Target, an endonuclease from Methylorubrum (possibly a single domain of it): MICAVYLLAHKRDGTLYLGVTKDLSRRIWEHKTKAAPGFSARYAVDRLVWYEVYDRIDEAIAPEKALKKWRRAWKVALIEAMNPDWSDLYERLNA

Starting binder, a nanobody of 126 residues: EVQLQASGGGLVQAGGSLRLSCAASGRPLIAYSTAWFRQAPGKEREFVTAITPIEGRTSYTDSVKGRFTISRDNAKNTVYLEMNSLKPEDTAVYYCATPREYVSSNRILESNFAYWGQGTQVTVSS

The two are predicted to dock like this:
């Protein structure tokens, strides 16, 4: 299981969703199948465009709080630093 | 193109203070690790301090702990090094650097930097 902070997008430069989870692969699957309630299901935001792995979920609290307060432009810059093509990274998790 | 510009060096008396700046263009420093290195005459370049992307975790080489502070101003795309209680052995050219590619914020990076600013001279007299 992978603890992570992550960003989903609808498409390149589209609507973003910030999440944190103890099991990244399961959580993204829940977003894609709409088993995850709320914003991502409502707006079909299910492309994994960025994530950061942590050994423990409590280590993800500070970075998640920081990202919640970031300007959109800074989140976009972070995505493009890791994933300039805004590719769906979900397939890499399962490889 | 990624460019880094280090500035703020000078001559100070032992016990004095300086603040170095590393301004970046072509790259948002909030999304990359940034580090300070220094090189004294006749010595190899050595790691001084680094700050991670996102939450800004920091690491310091032992000889500067408690005296130096790294910080980042995200709006200005600038990293700072505040140096206090300076000693003659801190005399060196100081460089800032970022890695070629994104590196995870959950690890402090002390090597494998690719983009380097021009150095700024710090001289500490006794």
């Amino acid at each position: 299981m992978i603890c992570a902070v992550y960003l989903l997008a609808h498409k390149r430069d589209g609507t973003l969703y910030l999440g944190v989870t103890k099991d990244l692969s399961r959580r993204i699957w829940e977003h894609k199948t709409k088993a995850a309630p709320g914003f991502s299901a409502r707006y079909a935001v299910d492309r994994l465009v960025w994530y950061e792995v942590y050994d423990r979920i409590d280590e993800a609290i500070a970075p998640e709080k920081a990202l919640k307060k970031w300007r959109r432009a800074w989140k976009v810059a972070l995505i493009e630093a890791m994933n300039p093509d805004w590719s769906d990274l979900y397939e890499r998790l399962n490889a | 193109e990624v460019q880094l510009q280090a500035s703020g060096g000078g001559l100070v008396q032992a016990g004095g203070s300086l603040r170095l700046s590393c301004a970046a263009s072509g790259r948002p420093l909030i999304a990359y690790s940034t580090a300070w290195f220094r090189q004294a005459p006749g010595k190899e370049r050595e790691f001084v301090t680094a700050i991670t992307p996102i939450e800004g975790r920091t690491s310091y080489t032992d000889s500067v702990k408690g005296r130096f502070t790294i910080s980042r101003d995200n709006a200005k795309n600038t990293v700072y090094l505040e140096m206090n209680s300076l000693k003659p052995e801190d005399t060196a050219v100081y460089y800032c650097a970022t890695p070629r590619e994104y590196v995870s914020s959950n690890r402090i990076l002390e090597s494998n930097f690719a983009y380097w600013g021009q150095g700024t001279q710090v001289t500490v007299s006794s």

Residues are numbered sequentially along each chain, not by an antibody scheme. The target site has a helical part (Ala62, Pro63, Ala66, Leu67, Trp74, Ala77, Leu78, Ala81, Met82), strand residues Trp50, Glu52 and Val53, and loop residues Tyr54, Trp70 and Arg71. The binder's CDR1 lies against Trp70 and the helix from Trp74 to Ala81, CDR2 sits near Pro63 and Leu67, and CDR3 reaches the strand at Glu52.

All structures and outcomes here are computed, not measured, and real binding may differ. Each variant mutates the parent sequence, the best binder up to that point.

## Variant 1: A31V, S104P, S105G

In CDR1, Ala31 touches target Leu78. In CDR3, Ser104 hydrogen-bonds to target Glu52, as does the backbone of Ser105. Predicted binding is improved, and this becomes the parent sequence.

Val31 reaches Trp70 and Ala77 as well as Leu78, probably filling hydrophobic space that alanine leaves empty. Pro104 only grazes Glu52, while Gly105 keeps the backbone bond. Binder Glu55 also gains contact with Ala62, and binder Tyr102 a hydrogen bond to Trp50.

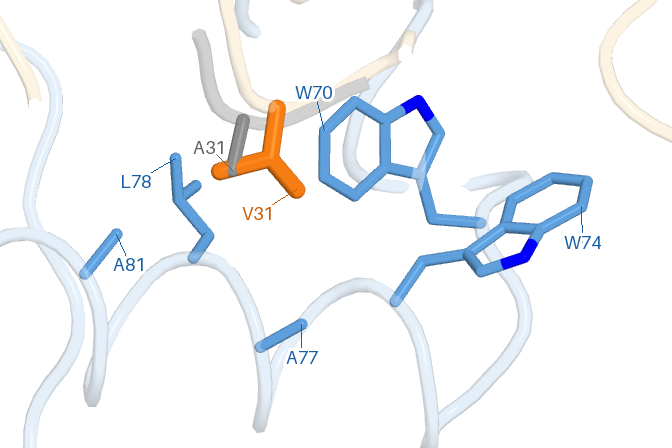
A31V beside target Trp70, Ala77 and Leu78, with the old side chain gray, the new one orange and target residues blue. Only one of the repeated predictions is pictured each time, with dashes for its possible hydrogen bonds; the text follows the consensus of the predictions, so the two can differ.

## Variant 2: I30M, V31I, Y102L

Ile30 rests on target Trp70 and Trp74, next to Val31 on its hydrophobic patch. Tyr102 in CDR3 hydrogen-bonds to Trp50 and Glu52 and lies against Leu78, Ala81 and Met82. Predicted binding is sharply reduced, so the parent sequence stays.

No reliable complex emerges. Leucine cannot make tyrosine's hydrogen bonds, a plausible cause, though either CDR1 mutation may contribute.

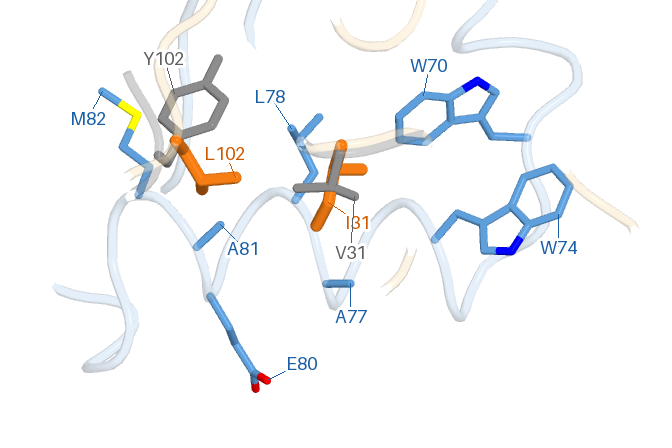
Y102L and V31I, overlaid on the parent's pose, near target Trp70, Leu78 and Met82.

## Variant 3: P28T, E55V, S111G

Pro28 in CDR1 touches target Ala77, Glu55 in CDR2 touches Ala62 and Pro63, and Ser111 in CDR3 has no lasting contact. The result is improved predicted binding, and all three mutations carry forward.

Thr28 and Val55 keep the same partners, and Gly111 stays off the target. Binder Pro104 now settles against Glu52. Valine likely suits the nonpolar Ala62 and Pro63 better than a charged glutamate does, although its effect is not isolated.

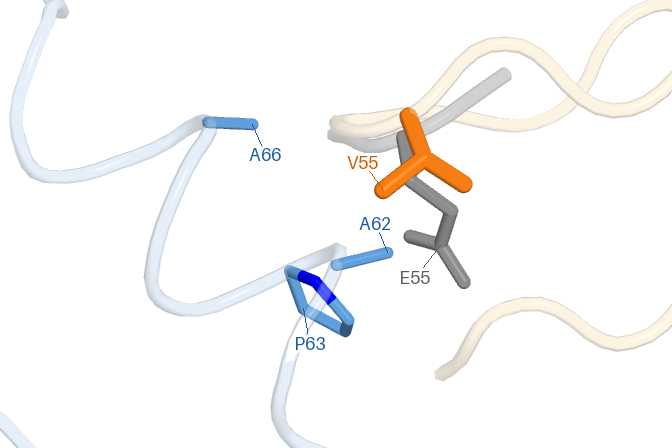
E55V beside target Ala62, Pro63 and Ala66.

## Variant 4: V31Q, Y102V, N106F

Val31 and Tyr102 both contact target Leu78, while Asn106 in CDR3 now only brushes target Glu52 and Tyr54. Predicted binding is greatly reduced, and the variant is dropped.

Its position on the target is uncertain. Glutamine would bring a polar amide into a hydrophobic patch, and valine has neither the reach nor the hydroxyl of tyrosine.

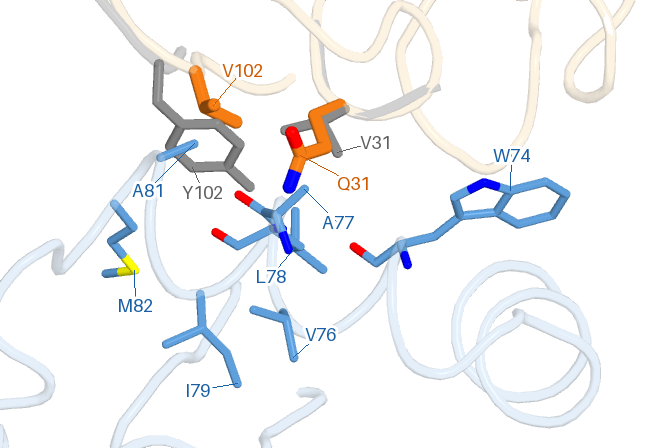
Y102V and V31Q, overlaid on the parent's pose, near target Ala77, Leu78 and Met82.

## Variant 5: I30D, P104T

Ile30 lies against target Trp70 and Trp74, and Pro104 against Glu52. This pair leaves predicted binding much reduced and is not kept.

The binder finds no convincing placement. Putting aspartate's charge against tryptophan rings could be costly, and replacing proline may loosen CDR3.

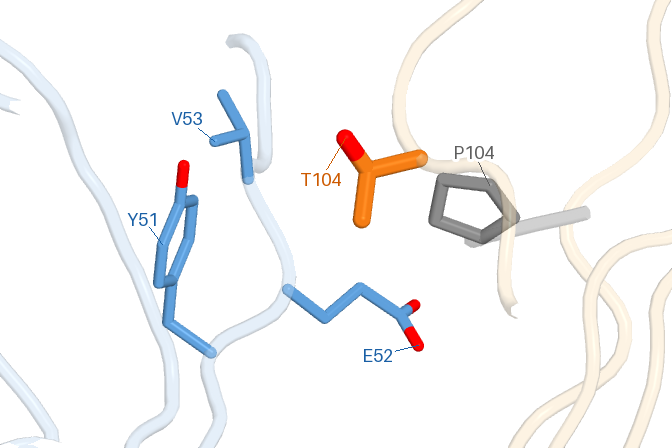
P104T near target Tyr51, Glu52 and Val53.

## Variant 6: I30Q, Y32Q, V55F

All three old residues make nonpolar contacts with the target: Ile30 with Trp70 and Trp74, Tyr32 with Ala81, and Val55 with Ala62 and Pro63. Predicted binding is strongly reduced, and the parent sequence stands.

Without a dependable structure, the cause is open. The glutamines make CDR1 more polar, and phenylalanine may be too bulky beside Pro63.

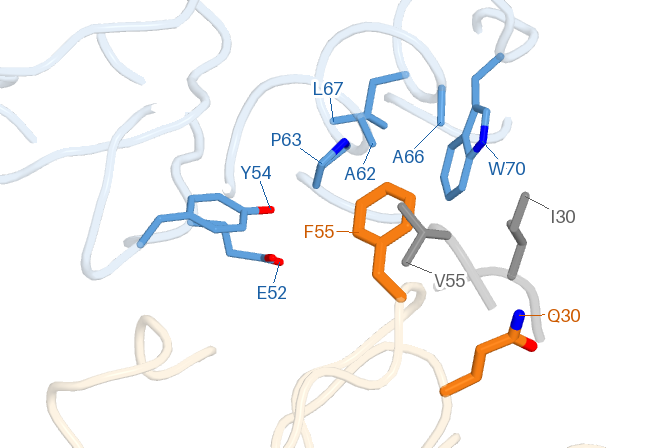
V55F and I30Q near target Ala62, Pro63 and Trp70.

## Variant 7: T28V, I30T, Y102L

Thr28 touches target Ala77, Ile30 touches Trp70 and Trp74, and Tyr102 links the strand to the helix carrying Met82. There is a large reduction in predicted binding, so none is retained.

Val28 keeps Ala77, but Thr30 holds only Trp70, and binder Val31 loses that tryptophan. Leu102 still meets Ala81 and Met82, yet lacks both hydrogen bonds and the Leu78 contact. Hydrophobicity alone seems a poor substitute for tyrosine.

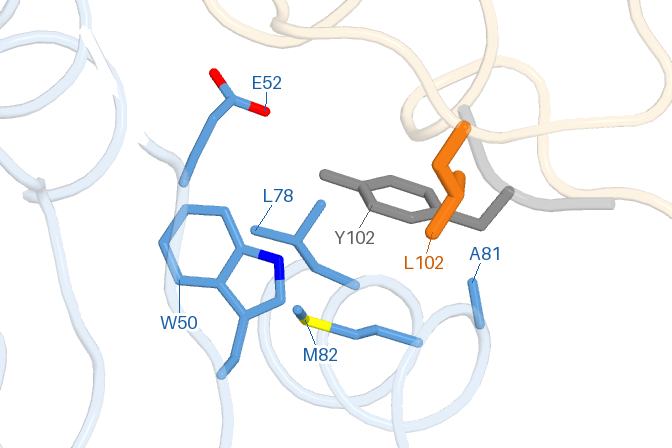
Y102L among target Trp50, Glu52, Leu78, Ala81 and Met82.

## Variant 8: V31R, Y32P, G105Y

Val31 and Tyr32 cover target Trp70, Ala77, Leu78 and Ala81, and Gly105 bonds to Glu52 through its backbone. Predicted binding ends up severely reduced, and the parent sequence is kept.

No trustworthy arrangement is found. Arginine adds charge to a nonpolar patch, proline may distort CDR1, and tyrosine could crowd the strand.

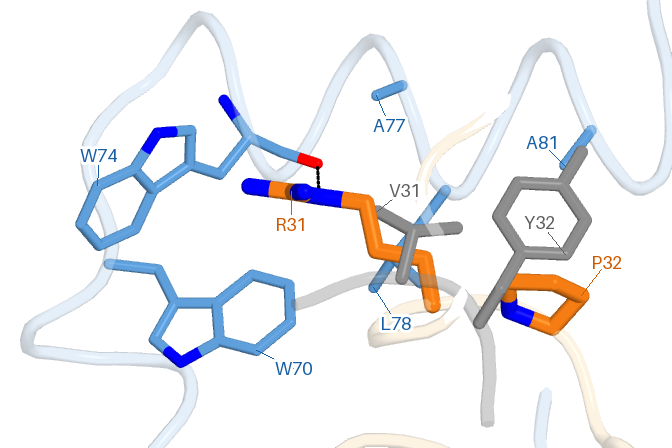
V31R and Y32P near target Trp70, Ala77, Leu78 and Ala81.

## Variant 9: Y32V, I54Y, Y102L

Binder Ile54 in CDR2 nestles among target Trp50, Pro63, Leu67, Trp70 and Leu78. Tyr32 touches Ala81, and Tyr102 bridges strand and helix. The variant is set aside, with predicted binding heavily reduced.

The complex is poorly defined. A tyrosine ring may not fit the space isoleucine occupies, but Y102L, present in earlier losses, could account for the result too.

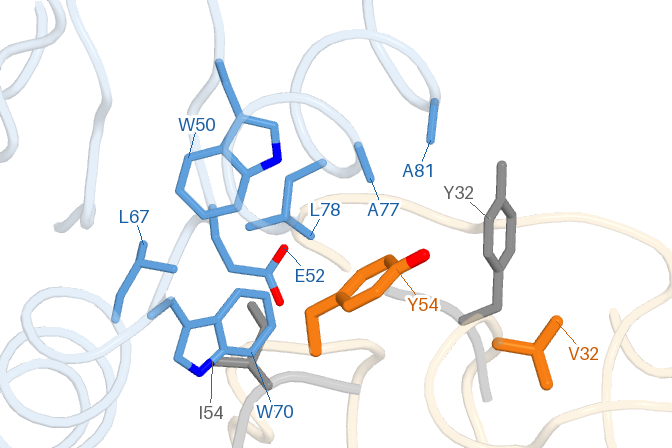
I54Y and Y32V near target Trp50, Leu67, Trp70 and Ala81.

## Variant 10: S33A, G105S, N112Q

Gly105 makes its backbone bond to target Glu52, whereas Ser33 in CDR1 and Asn112 in CDR3 have no persistent target contact. Together the mutations give improved predicted binding and a new parent sequence.

The restored Ser105 keeps the backbone bond and adds a side-chain bond to Glu52. A small hydroxyl donor suits a carboxylate, making this the likeliest explanation. Ala33 and Gln112 remain off the target, though they could act indirectly.

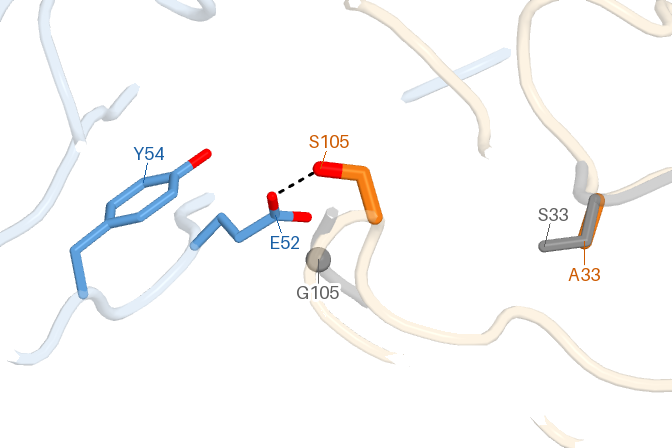
G105S and S33A, with target Glu52 and Tyr54.

## Variant 11: I30A, R57Y

Ile30 contacts target Trp70 and Trp74, and Arg57 in CDR2 has no regular partner on the target. Predicted binding is improved, and both mutations join the parent sequence.

Ala30 touches only Trp70, and Tyr57 just grazes Ala62. Binder Tyr102 loses its Glu52 bond and Leu78 contact. These contacts do not explain the gain. They do show that position 30 can do without bulk, so the lost Trp74 contact is unlikely to explain variant 7 by itself.

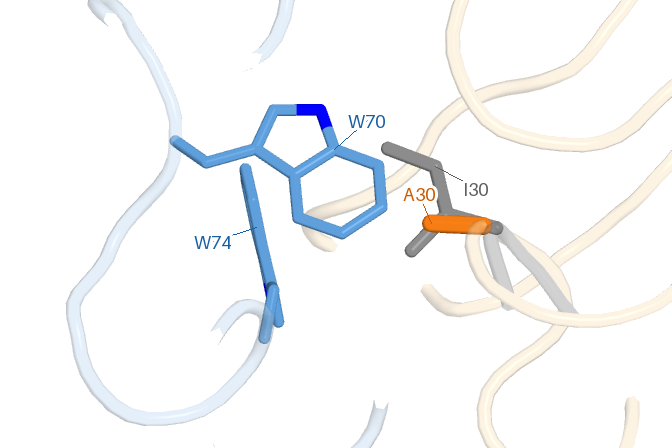
I30A beside target Trp70 and Trp74.

## Variant 12: Y57A, N106E

Tyr57 lightly touches target Ala62, and in this parent Asn106 hydrogen-bonds to the backbone of target Val53. Predicted binding is reduced by a wide margin, and neither mutation is kept.

Ala57 is out of contact, and Glu106 merely brushes target Tyr54, without the Val53 bond. Binder Tyr102 regains Glu52 and Leu78 but loses its Trp50 bond, and Pro104 leaves Glu52. A negative charge near target Glu52 may unsettle CDR3.

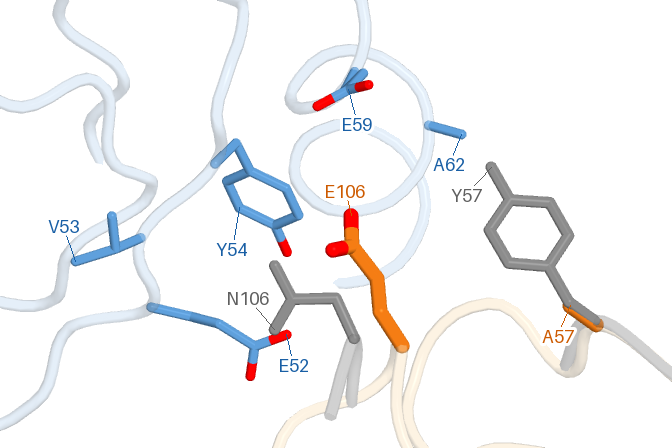
N106E and Y57A near target Glu52, Val53, Tyr54 and Ala62.

## Variant 13: Y57E, P104M, N106F

Tyr57 sits at the edge of target Ala62, Pro104 rests on Glu52, and Asn106 bonds to Val53. With predicted binding far lower, the parent sequence remains.

Met104 still touches Glu52, but Glu57 and Phe106 make no lasting contact. Binder Ser105 loses both bonds to Glu52, and Tyr102 trades Met82 for Leu78. CDR3 has apparently lost its hydrogen-bonded hold on the strand.

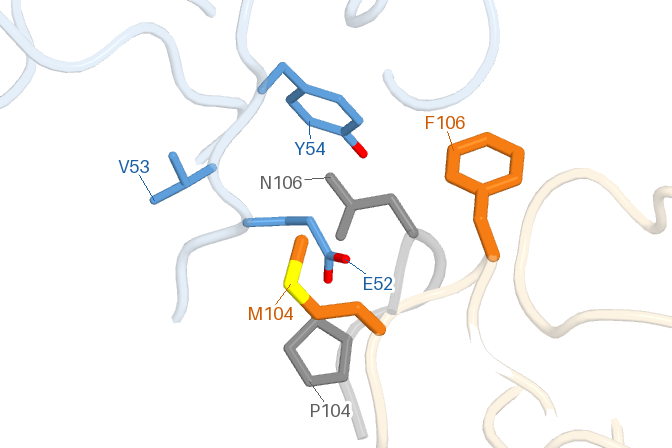
P104M and N106F near target Glu52, Val53 and Tyr54.

## Variant 14: I54Y, S105L

Binder Ile54 fills the hydrophobic hollow by target Leu67, and Ser105 hydrogen-bonds to Glu52. A steep reduction in predicted binding follows, and the variant is discarded.

No clear binding geometry results. Tyrosine may overfill the hollow, this time with binder Tyr102 intact, while leucine removes the hydroxyl that pairs with Glu52.

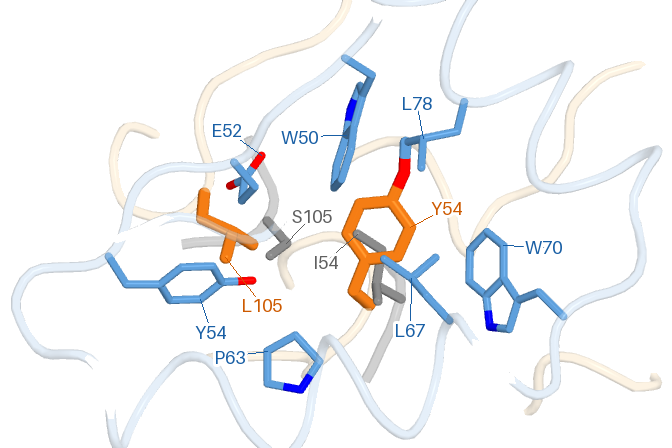
I54Y and S105L near target Trp50, Glu52, Leu67 and Trp70.

## Variant 15: I54Y, Y57K, P104L

Binder Ile54 occupies its hollow, Tyr57 skims target Ala62, and Pro104 leans on Glu52. Predicted binding is drastically reduced, leaving the parent sequence in place.

The binder cannot be placed with confidence. That has happened whenever I54Y is present, which suggests a size limit, although other mutations always accompany it.

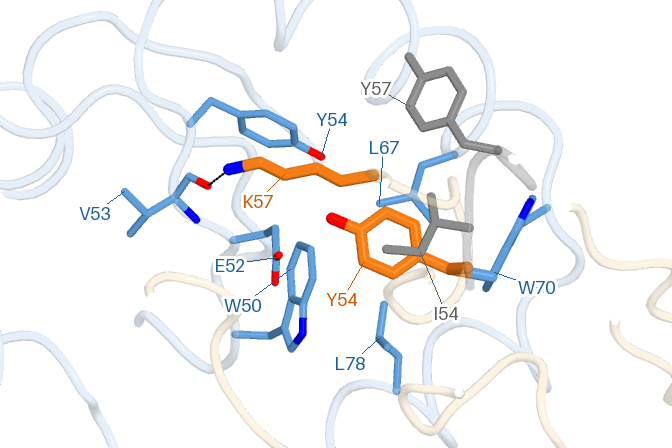
I54Y and Y57K near target Trp50, Leu67, Trp70 and Leu78.

## Variant 16: V31A, A33S

Both mutations restore starting residues. Val31 touches target Trp70, Ala77 and Leu78, while Ala33 has no steady contact. Predicted binding is reduced, so the reversions are not adopted.

Ala31 reaches only Leu78, and Ser33 stays off the target. Binder Tyr102 recovers Glu52 and Leu78, evidently without compensating. Mirroring variant 1, this supports the inference that valine's extra methyl groups provide useful packing.

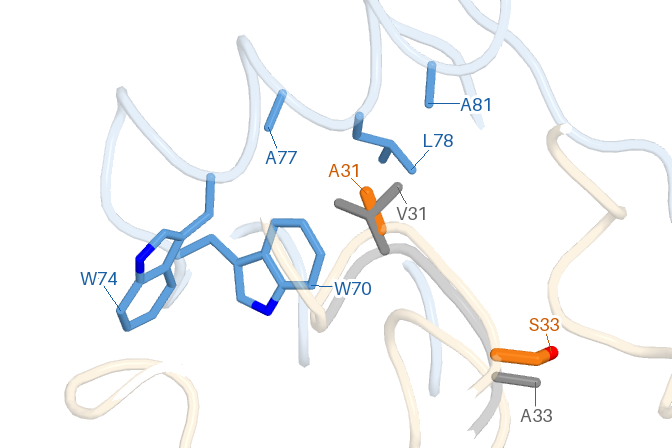
V31A and A33S, with target Trp70, Ala77 and Leu78.

## Variant 17: Y102F, P104G, S105T

Tyr102 bonds to target Trp50 and touches Ala81 and Met82, while Pro104 and Ser105 engage Glu52. The combination has much reduced predicted binding and is not carried forward.

Phe102 touches only Leu78, and Gly104 scarcely meets Glu52. Thr105 keeps the Glu52 bonds, lies against that residue and adds a bond to target Tyr54. However, binder Ile54 loses Pro63, and Asn106 its Val53 bond. The missing tyrosine hydroxyl and a more flexible loop probably outweigh the local gain.

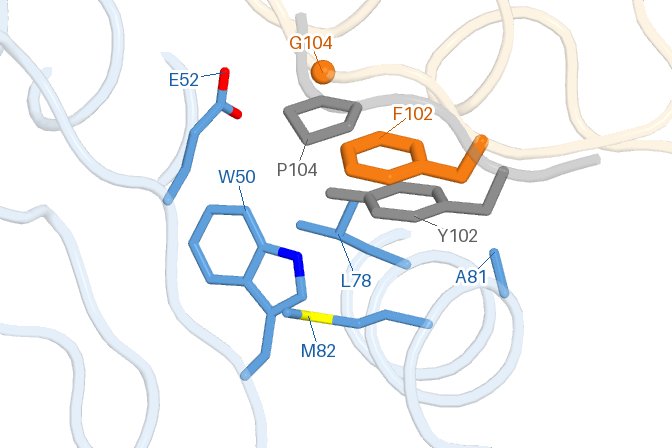
Y102F and P104G near target Trp50, Glu52, Leu78 and Met82.

## Variant 18: S105N, N106D, R107K

Ser105 bonds to target Glu52 and Asn106 to the Val53 backbone, while Arg107 has no stable contact. These conservative swaps give reduced predicted binding, and the parent sequence is retained.

Asn105 keeps only the backbone bond. Asp106 and Lys107 are out of contact, and binder Tyr102 regains Leu78. Aspartate lacks asparagine's donor group and may be repelled by Glu52, as suspected for glutamate in variant 12.

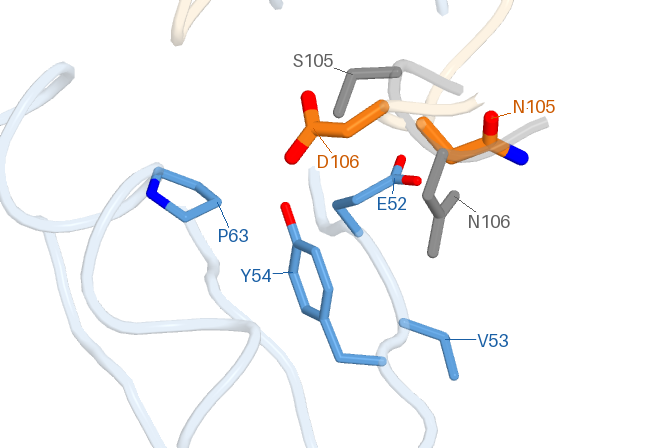
S105N and N106D near target Glu52, Val53 and Tyr54.

## Variant 19: I54E, Y102A, N106S

Binder Ile54 sits in its hollow, Tyr102 spans target Trp50, Ala81 and Met82, and Asn106 bonds to Val53. Predicted binding is very much reduced, and the parent sequence holds.

No credible complex forms. Glutamate would bury a charge among hydrophobic residues, alanine removes the bridging ring, and serine may be too short to reach Val53.

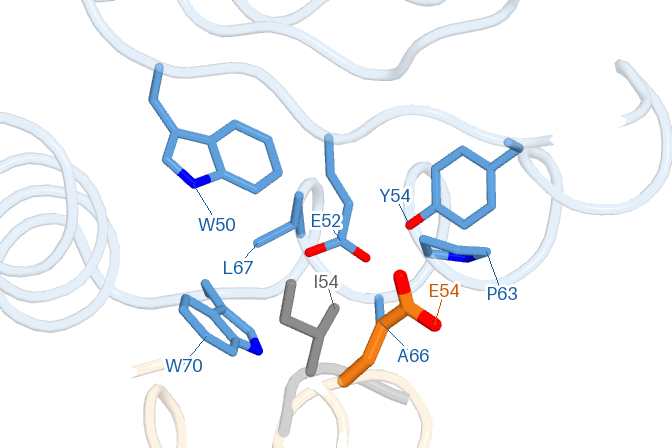
I54E, overlaid on the parent's pose, among target Trp50, Pro63, Leu67 and Trp70.

## The resulting design

The best design overall is variant 11: EVQLQASGGGLVQAGGSLRLSCAASGRTLAVYATAWFRQAPGKEREFVTAITPIVGYTSYTDSVKGRFTISRDNAKNTVYLEMNSLKPEDTAVYYCATPREYVPSNRILEGQFAYWGQGTQVTVSS

It differs from the start by P28T, I30A, A31V, S33A, E55V, R57Y, S104P, S111G and N112Q. Its interface is modelled with confidence, and its predicted binding is greatly improved over the starting nanobody's.

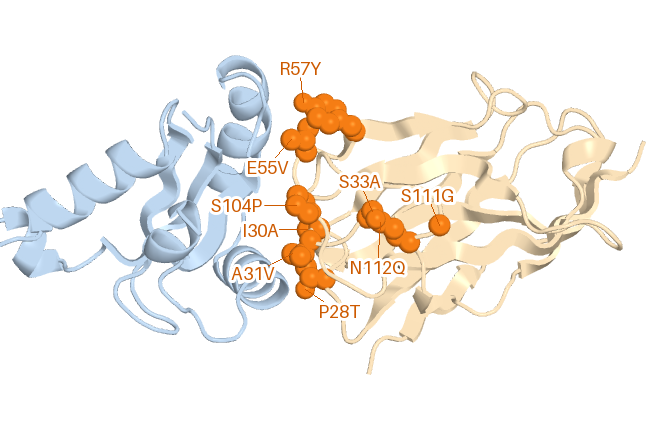
The whole final complex, with the target pale blue, the binder pale orange and side chains that differ from the start as orange spheres.

## What this target wants from a binder

Every variant combines mutations, so preferences at single positions are inferences.

On the hydrophobic surface, the predictions favor compact nonpolar side chains. Binder Ile54 fills the hollow formed by target Trp50, Pro63, Leu67, Trp70 and Leu78. Val31 covers Trp70, Ala77 and Leu78, and Val55 covers Ala62 and Pro63. Alanine suffices at position 30, with Thr28, Tyr32 and framework Asn74 completing the rim.

Toward the strand, they favor well-placed hydrogen bonds. Binder Tyr102 bonds to target Trp50 while touching Ala81 and Met82, and every variant replacing it fares far worse. Pro104 probably steadies the loop, Ser105 pairs with Glu52, and Asn106 bonds to the Val53 backbone.

The predictions argue against charged or long polar side chains at binder positions 30 and 31, a ring or a charge at 54, bulky residues at 105, and acidic or aromatic residues at 106.